# Designing a minibinder against a Spo0A homolog

A binder for this site had to cover a hydrophobic surface, formed where the target's first helix lies against its β-sheet, while accommodating the mixed charges around its edge. The target was a stage 0 sporulation protein A homolog from Eubacteriales, possibly a single domain of it.

Target sequence: MKIAICDDDKNELFRILSVLADYQTQRNIEFSYKPFDNSTELASNLLQEHYDIYLLDVVMPGLNGIELAKEIRSSDKAADIIFLTSSPEFAVESYTVKASNYLVKPV

Starting binder, 72 residues: SPEEEEAIIRENAARIYSLFIINDREGADRVLDEAGITDERLRARIRERAARLAAEEKRQIEEALDEIFINR

Modelled complex:
């Protein structure tokens, strides 16, 4: 199982990676993960790689997280899409891309 | 006032909680120093709140992954 993470904030991206590493160890679950700090780079990568789980921020330059999820859904109806963001106002719109979760960071 | 103190705690905890996720306690203390927060009781409350925020974000991610890896 392979996880893509996309957040243009490199500090948040590294924090998420730390959580994933701890989770993998603590749960004894095998998965690989790949970080992207650029949403259009992930969108281009979808032509070449498949991911089972997407962890996406919403507010990003270029393609925002909802637009990126629409790109994912155009070719993959089954993948799990999890939004992790400080912006609660897009939670209803995440429903239209059939997100598995919309997580609002504690602020 | 208590409301002003809570606002200071909330604002500064939000600024440093991500450093708690990556265990950069010295970086967190530097942020508080630069903010001019020298009262150790207030600093302790800020750090306690930041630790709770960090644990909450980690829990959110872990629970979302548990829904996929364990409950499915």
């Amino acid at each position: 199982m392979k996880i893509a993470i996309c957040d243009d904030d490199k500090n948040e991206l590294f924090r998420i990676l730390s959580v994933l590493a701890d989770y993998q160890t603590q749960r004894n679950i095998e998965f690989s993960y790949k970080p992207f700090d650029n949403s259009t780079e992930l969108a281009s990568n979808l032509l070449q790689e498949h991911y089972d789980i997407y962890l996406l921020d919403v507010v990003m330059p270029g393609l925002n997280g909802i637009e990126l999820a629409k790109e994912i859904r155009s070719s993959d109806k089954a993948a799990d899409i999890i939004f992790l963001t400080s912006s609660p106002e897009f939670a209803v719109e995440s429903y239209t891309v059939k997100a598995s979760n919309y997580l609002v960071k504690p602020v | 006032s208590p409301e002003e103190e809570e606002a200071i705690i909330r604002e500064n905890a939000a600024r440093i909680y991500s450093l708690f996720i990556i265990n950069d306690r010295e970086g967190a203390d530097r942020v508080l120093d630069e903010a001019g927060i020298t009262d150790e009781r207030l600093r302790a409350r800020i750090r306690e709140r930041a630790a709770r925020l960090a644990a909450e974000e980690k829990r959110q991610i872990e629970e979302a992954l548990d829904e996929i890896f364990i409950n499915r």

Binder helix 3 ran along the site, from target P106 to the nonpolar patch around target Y23, while helix 1 lay against target R15. All structures and binding effects described here were computed, and none was measured at the bench. Each mutant was built on and compared with the working design, the best so far. Mutations always refer to the binder.

## 1. E57Q

E57Q left predicted binding about the same. Binder E57, in helix 3, had packed against target K105 and P106, close to the like charge of target E12. Glutamine hydrogen-bonded to E12 and stayed on P106, but the K105 contact disappeared, as did that of binder I22 with target R15. The losses may have offset any relief of repulsion, and the mutation was not kept.

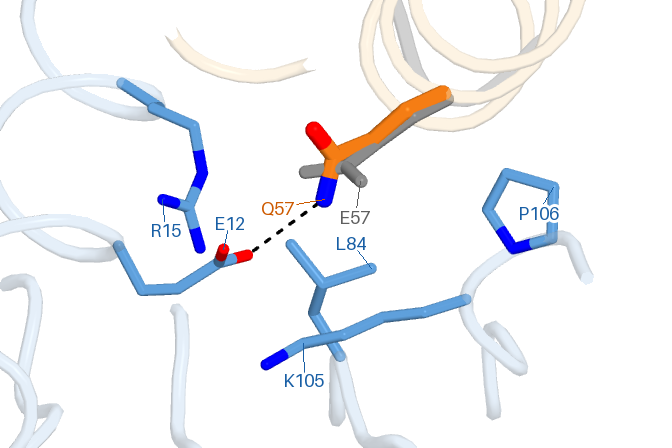
E57Q near target E12, K105 and P106, with the old side chain gray, the new one orange and target residues blue. Throughout, dashed lines are the polar contacts of just the one model drawn; only those that persist from model to model count as bonds in the text.

## 2. R72Q

R72Q made no real difference by the score and was set aside. The binder's terminal arginine had formed a salt bridge with target D80, whereas glutamine found no steady partner. An ion pair at an exposed chain end probably contributed little, since water competes well for both charges.

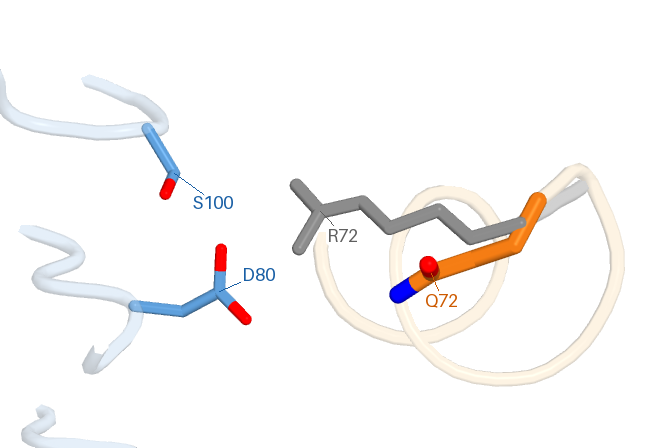
R72Q beside target D80 and S100.

## 3. E57Q/L65W

E57Q/L65W was predicted to weaken binding and was dropped. Binder Q57 now only grazed target L84 and K105. Binder L65, in helix 3, had rested on target Y23, and tryptophan also reached target I3, L20, F31, I53, L55 and I82. However, binder A64 lost target I82, and binder F69 lost Y23. Since E57Q alone had been neutral, the bulky indole was the likely cause, perhaps by displacing its neighbors.

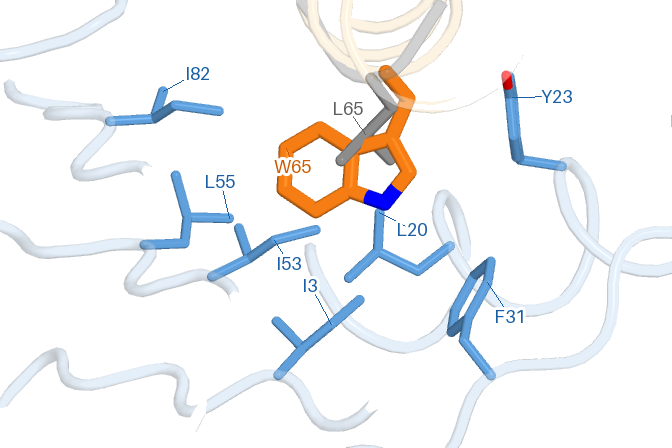
L65W among target I3, L20, Y23, F31, I53, L55 and I82.

## 4. I70W

With I70W, predicted binding was essentially unchanged, so the working design stood. Late in helix 3, isoleucine had skimmed target Y23, R27 and I29, and tryptophan settled on I29. Binder Y17 and I21 gained contacts with the target helix, while binder I22 lost target R15 and binder F69 lost target I3. Extra bulk at this edge apparently bought nothing overall.

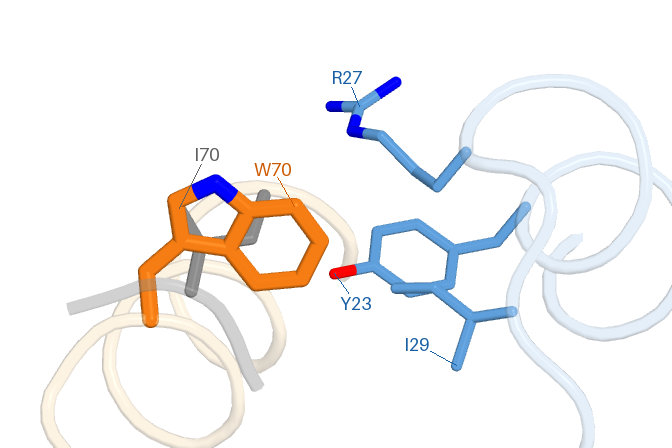
I70W near target Y23, R27 and I29.

## 5. L65Q

L65Q was far inferior by the score and was rejected. Leucine had packed against target Y23, but with glutamine the binder could not be placed reliably at all. The two side chains are similar in size, so the likely problem was burying a polar amide in nonpolar surroundings.

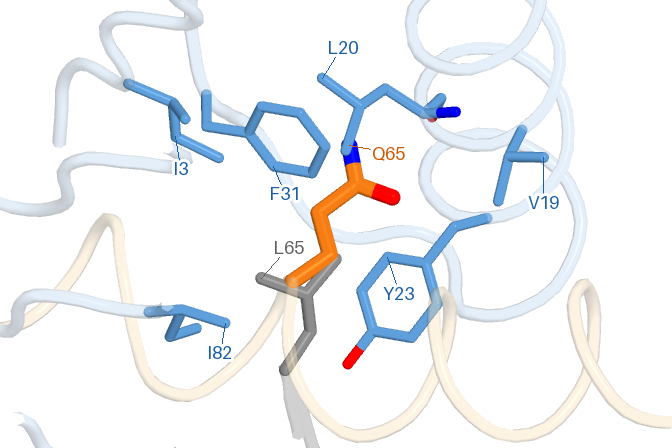
L65Q, laid onto the earlier design's pose, near target V19, L20, Y23 and I82.

## 6. E57S

E57S neither strengthened nor weakened predicted binding and was not retained. Serine removed the charge near target E12, gave up target K105, kept P106 and hydrogen-bonded to target R15. Binder Y17 and S18 gained contacts with the target helix, while binder A64 lost target I82. As with glutamine, neutralizing this position was not enough.

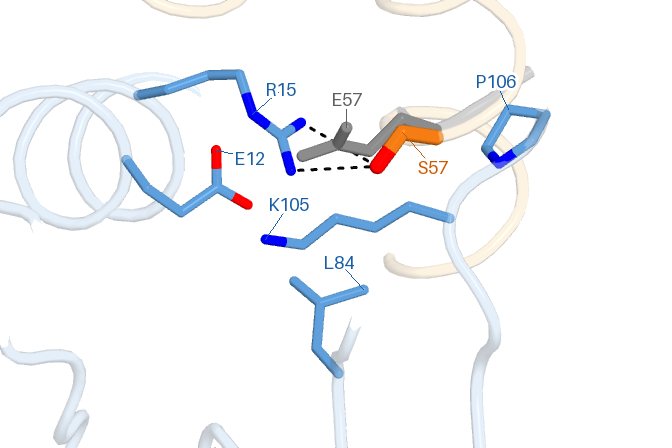
E57S near target E12, R15, K105 and P106.

## 7. E57D/Q60R

E57D/Q60R was predicted to strengthen binding and became the working design. Aspartate, shorter than glutamate, no longer sat close to target E12 and formed a salt bridge with target R15 while staying on P106. One helical turn along, binder R60 preserved the glutamine's hydrogen bond to the target V104 backbone.

Elsewhere, binder I21 gained a backbone hydrogen bond to target S18 and binder K58 packed against target D22, while some packing on target R15, I82 and L84 was lost. Trading repulsion for attraction was a plausible explanation, but neither mutation was tested alone.

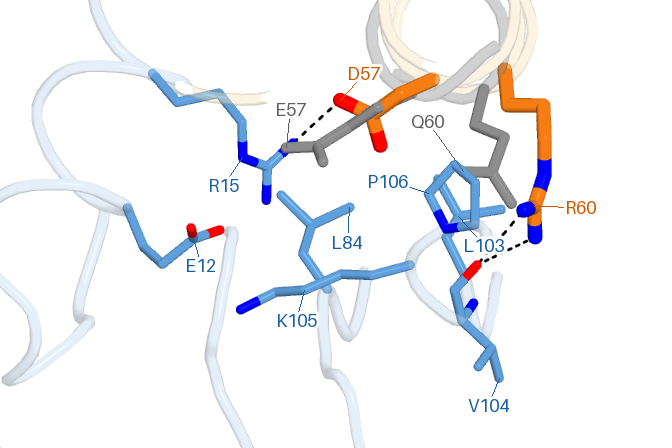
E57D/Q60R near target E12, R15, V104 and P106.

## 8. S18Q/L65K

S18Q/L65K was predicted to weaken binding severely and was discarded. Binder S18, in helix 1, had lain against target R15, and binder L65 against target Y23, but the mutant had no dependable binding arrangement. Burying a lysine's charge could have sufficed, given the result with L65Q, although the effect of S18Q remained unknown.

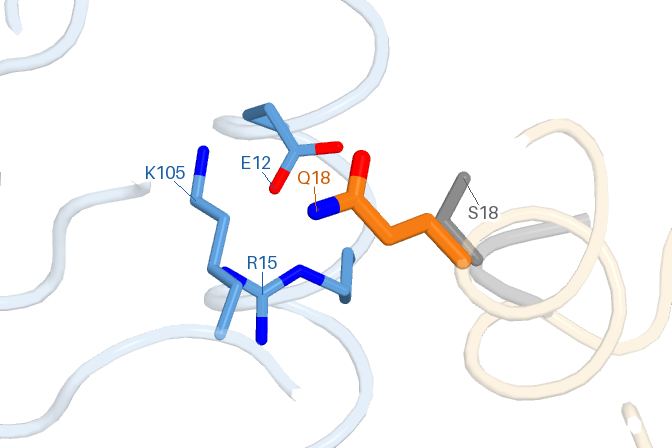
S18Q, laid onto the earlier design's pose, near target E12, R15 and K105.

## 9. L65Y

By the score, L65Y was far inferior, and leucine stayed. Tyrosine kept target Y23 and added target L20, L55 and I82. Binder I68 also reached I82, while binder I21 lost its hydrogen bond to target S18. As with tryptophan, broader contact did not mean a better fit. The rigid ring may have crowded the site, or its hydroxyl may have been buried without a partner.

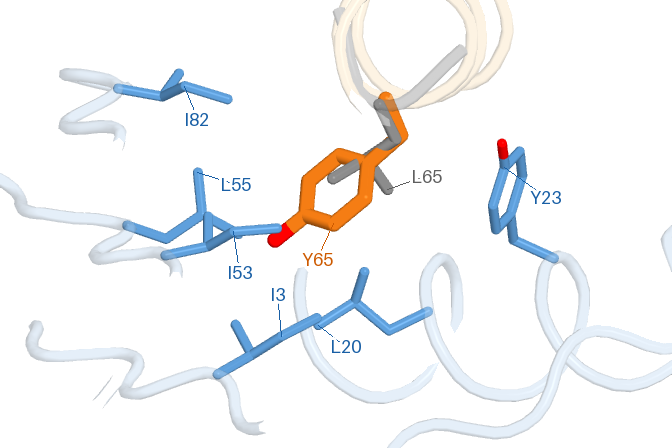
L65Y among target L20, Y23, L55 and I82.

## 10. L19Y

L19Y had no appreciable effect on predicted binding and was not kept. Neither side chain at this helix 1 position touched the target consistently, which fitted the result. The only gain was distant packing of binder R60 on target L103.

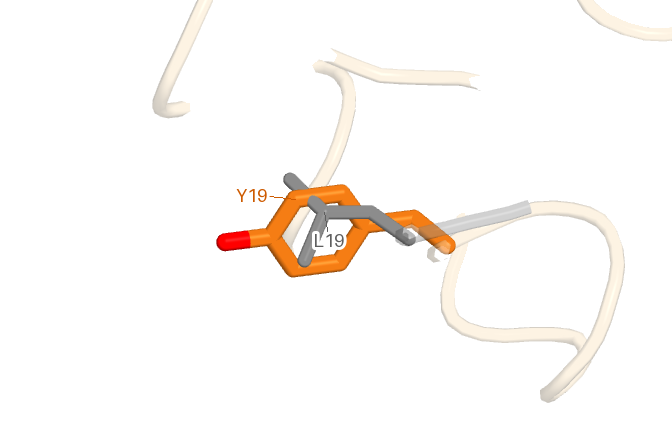
L19Y, with no target residue close enough to be drawn.

## 11. R60L/R72L

R60L/R72L was predicted to weaken binding greatly and was dropped. Binder L60 could not replace the arginine's hydrogen bond to the target V104 backbone, and only brushed that stretch. Binder L72 exchanged the salt bridge with target D80 for packing on target M1. Other contacts rearranged, bringing binder E62 near the like charge of target D22. Because R72Q had been tolerated, suspicion fell on position 60, though the pair did not isolate it.

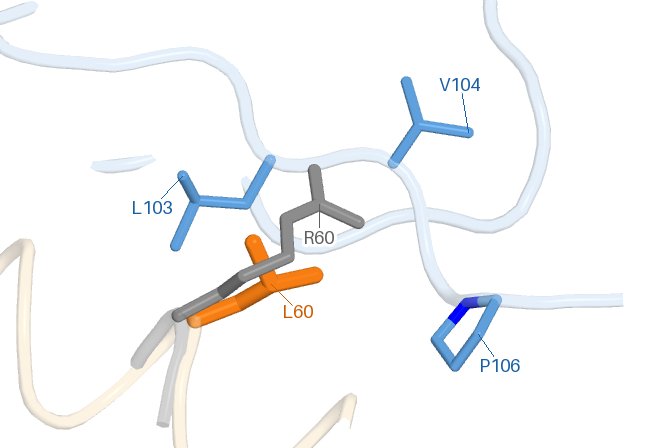
R60L beside target L103, V104 and P106.

## 12. I22M

I22M was superior by the score and was carried forward. In the working design, this helix 1 isoleucine packed only on target F14. Methionine reached both F14 and target R15, although binder I21 lost its hydrogen bond to target S18. The longer, unbranched side chain presumably lay more easily across the aromatic ring and the arginine's aliphatic stem.

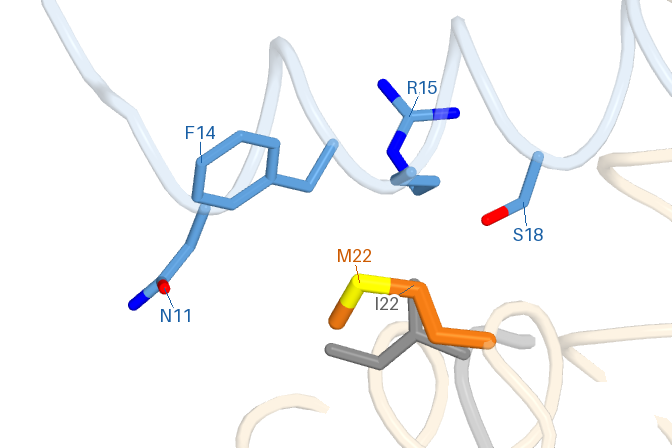
I22M near target N11, F14, R15 and S18.

## 13. Y17E/L19Y

Y17E/L19Y was predicted to strengthen binding, and both mutations joined the working design. Binder Y17 had packed on target R15 and P106, whereas glutamate formed a salt bridge with target K105. Binder position 19, previously without a partner, now hydrogen-bonded to target N11. Binder S18 also bonded to target E12, binder I21 regained target S18, and binder L53 reached target V107.

Helix 1 thus seemed better matched to the polar rim. L19Y alone had been neutral in an earlier design, so the gain could have come from Y17E or from the combination.

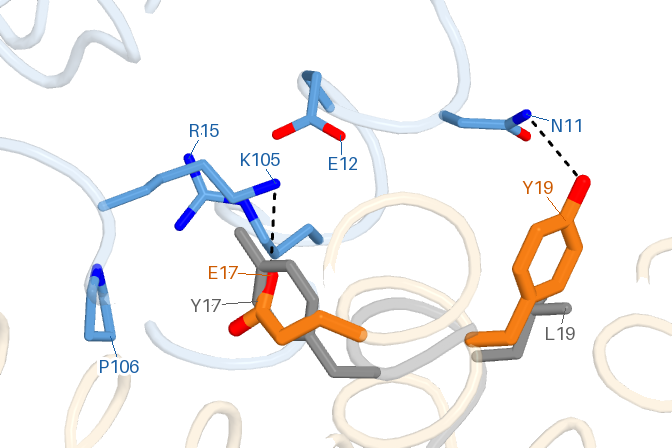
Y17E/L19Y near target N11, E12, R15, K105 and P106.

## 14. L65P

L65P proved far inferior by the score and was rejected. Leucine had packed on target Y23 and shared a backbone hydrogen bond with it, while the proline mutant gave no reliable complex. Proline lacks the amide hydrogen a helix needs, so it probably distorted helix 3 as well as removing the leucine's packing.

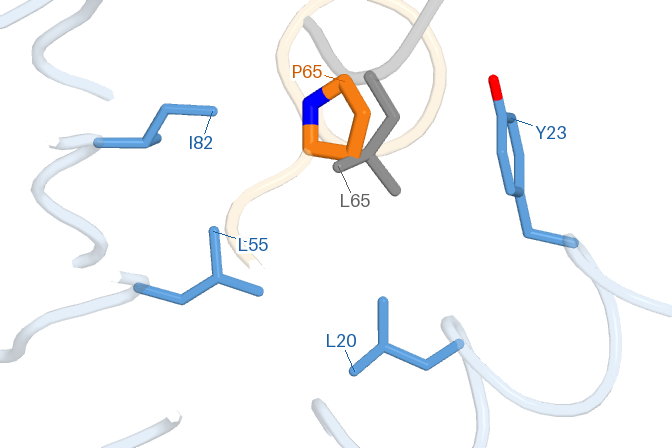
L65P, laid onto the earlier design's pose, near target L20, Y23, L55 and I82.

## 15. E17A/D66S

Predicted binding held steady with E17A/D66S, and the working design was retained. Alanine lost the salt bridge to target K105. In helix 3, serine kept the aspartate's hydrogen bonds to target Y23 but lost its packing there and its salt bridge to target R27. Binder R72 gained contacts with target M1 and the D52 backbone, while binder F69 lost target I3. Neither lost ion pair appeared essential, which cautioned against crediting the earlier gain to the K105 bridge alone.

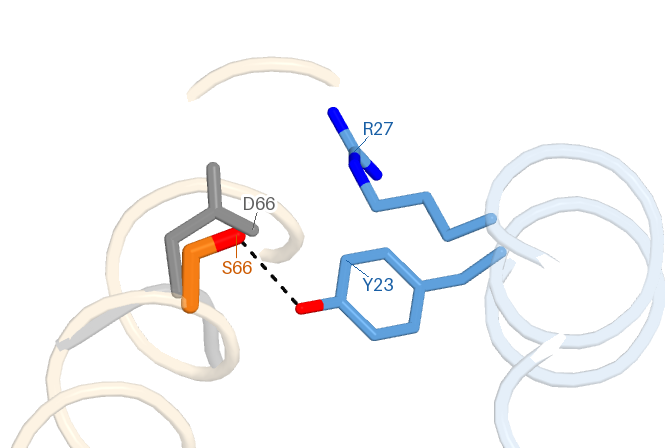
D66S beside target Y23 and R27.

## 16. R60P

R60P was predicted to weaken binding sharply and was discarded. The hydrogen bond to the target V104 backbone vanished, and proline merely grazed target V107. The binder shifted, separating its E17 from target K105 and its S18 from target E12 and R15. Helix distortion and the missing donor could both have contributed.

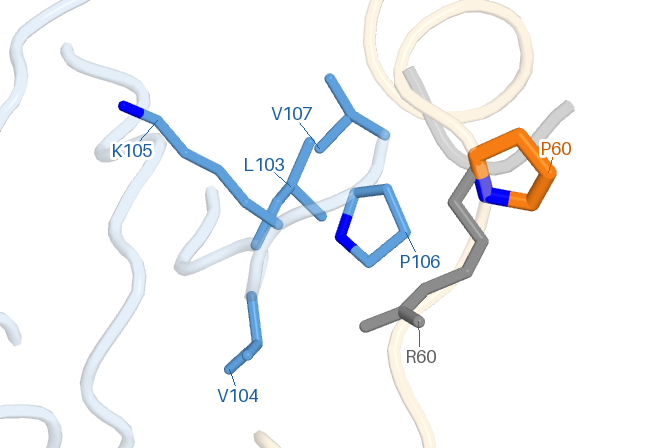
R60P beside target residues L103 through V107.

## 17. M22I/R60Q

M22I/R60Q, which restored two starting residues, was far inferior by the score and was not kept. Binder I22 packed on target S18 instead of F14 and R15, while binder Q60 still bonded to the target V104 backbone. Helix 1 gained some packing but lost its hydrogen bonds to target N11, E12 and S18. The loss agreed with the earlier benefit of methionine, but it could not be divided between the two mutations.

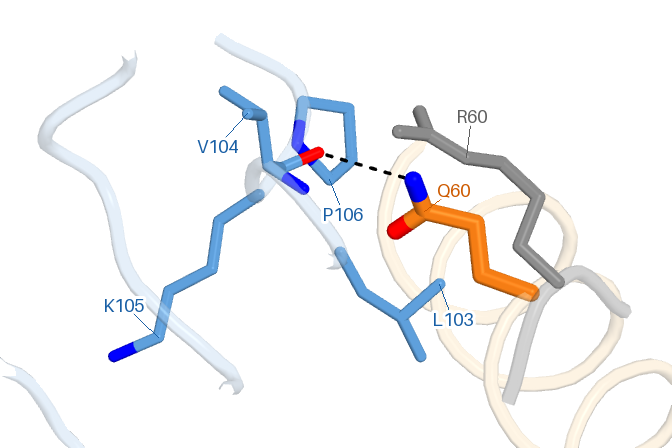
R60Q beside target L103, V104, K105 and P106.

## What the target wanted from a binder

The best design carried Y17E, L19Y, I22M, E57D and Q60R. It was far superior to the start by the score, and its interface was predicted with confidence.

Final binder: SPEEEEAIIRENAARIESYFIMNDREGADRVLDEAGITDERLRARIRERAARLAAEDKRRIEEALDEIFINR

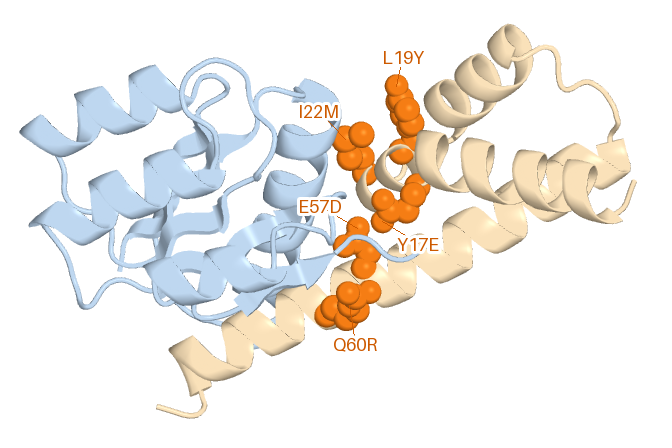
The final complex, with the target pale blue, the binder pale orange and the side chains that differ from the start as orange spheres.

The predictions favored a nonpolar center on helix 3. Binder L65, against target Y23, was preferred to every replacement tried, suggesting a need for a medium-sized, aliphatic, helix-compatible side chain. Binder I61, I68 and F69 completed this surface, with F69 spanning the patch around target I3, F31 and I53, but they were never varied.

Around that center, the predictions favored a hydrogen-bond donor at binder position 60 for the target V104 backbone, with arginine in the best design. They favored a short acid at 57 facing target R15, tested only together with R60, and a flexible methionine at 22 across target F14 and R15. Binder E17 and Y19 helped as a pair along the polar rim, while the salt bridges from binder positions 17, 66 and 72 appeared dispensable.

The changes to avoid, by these predictions, were polar, charged or large aromatic side chains at 65, proline at 60 or 65, and probably any side chain at 60 unable to donate a hydrogen bond.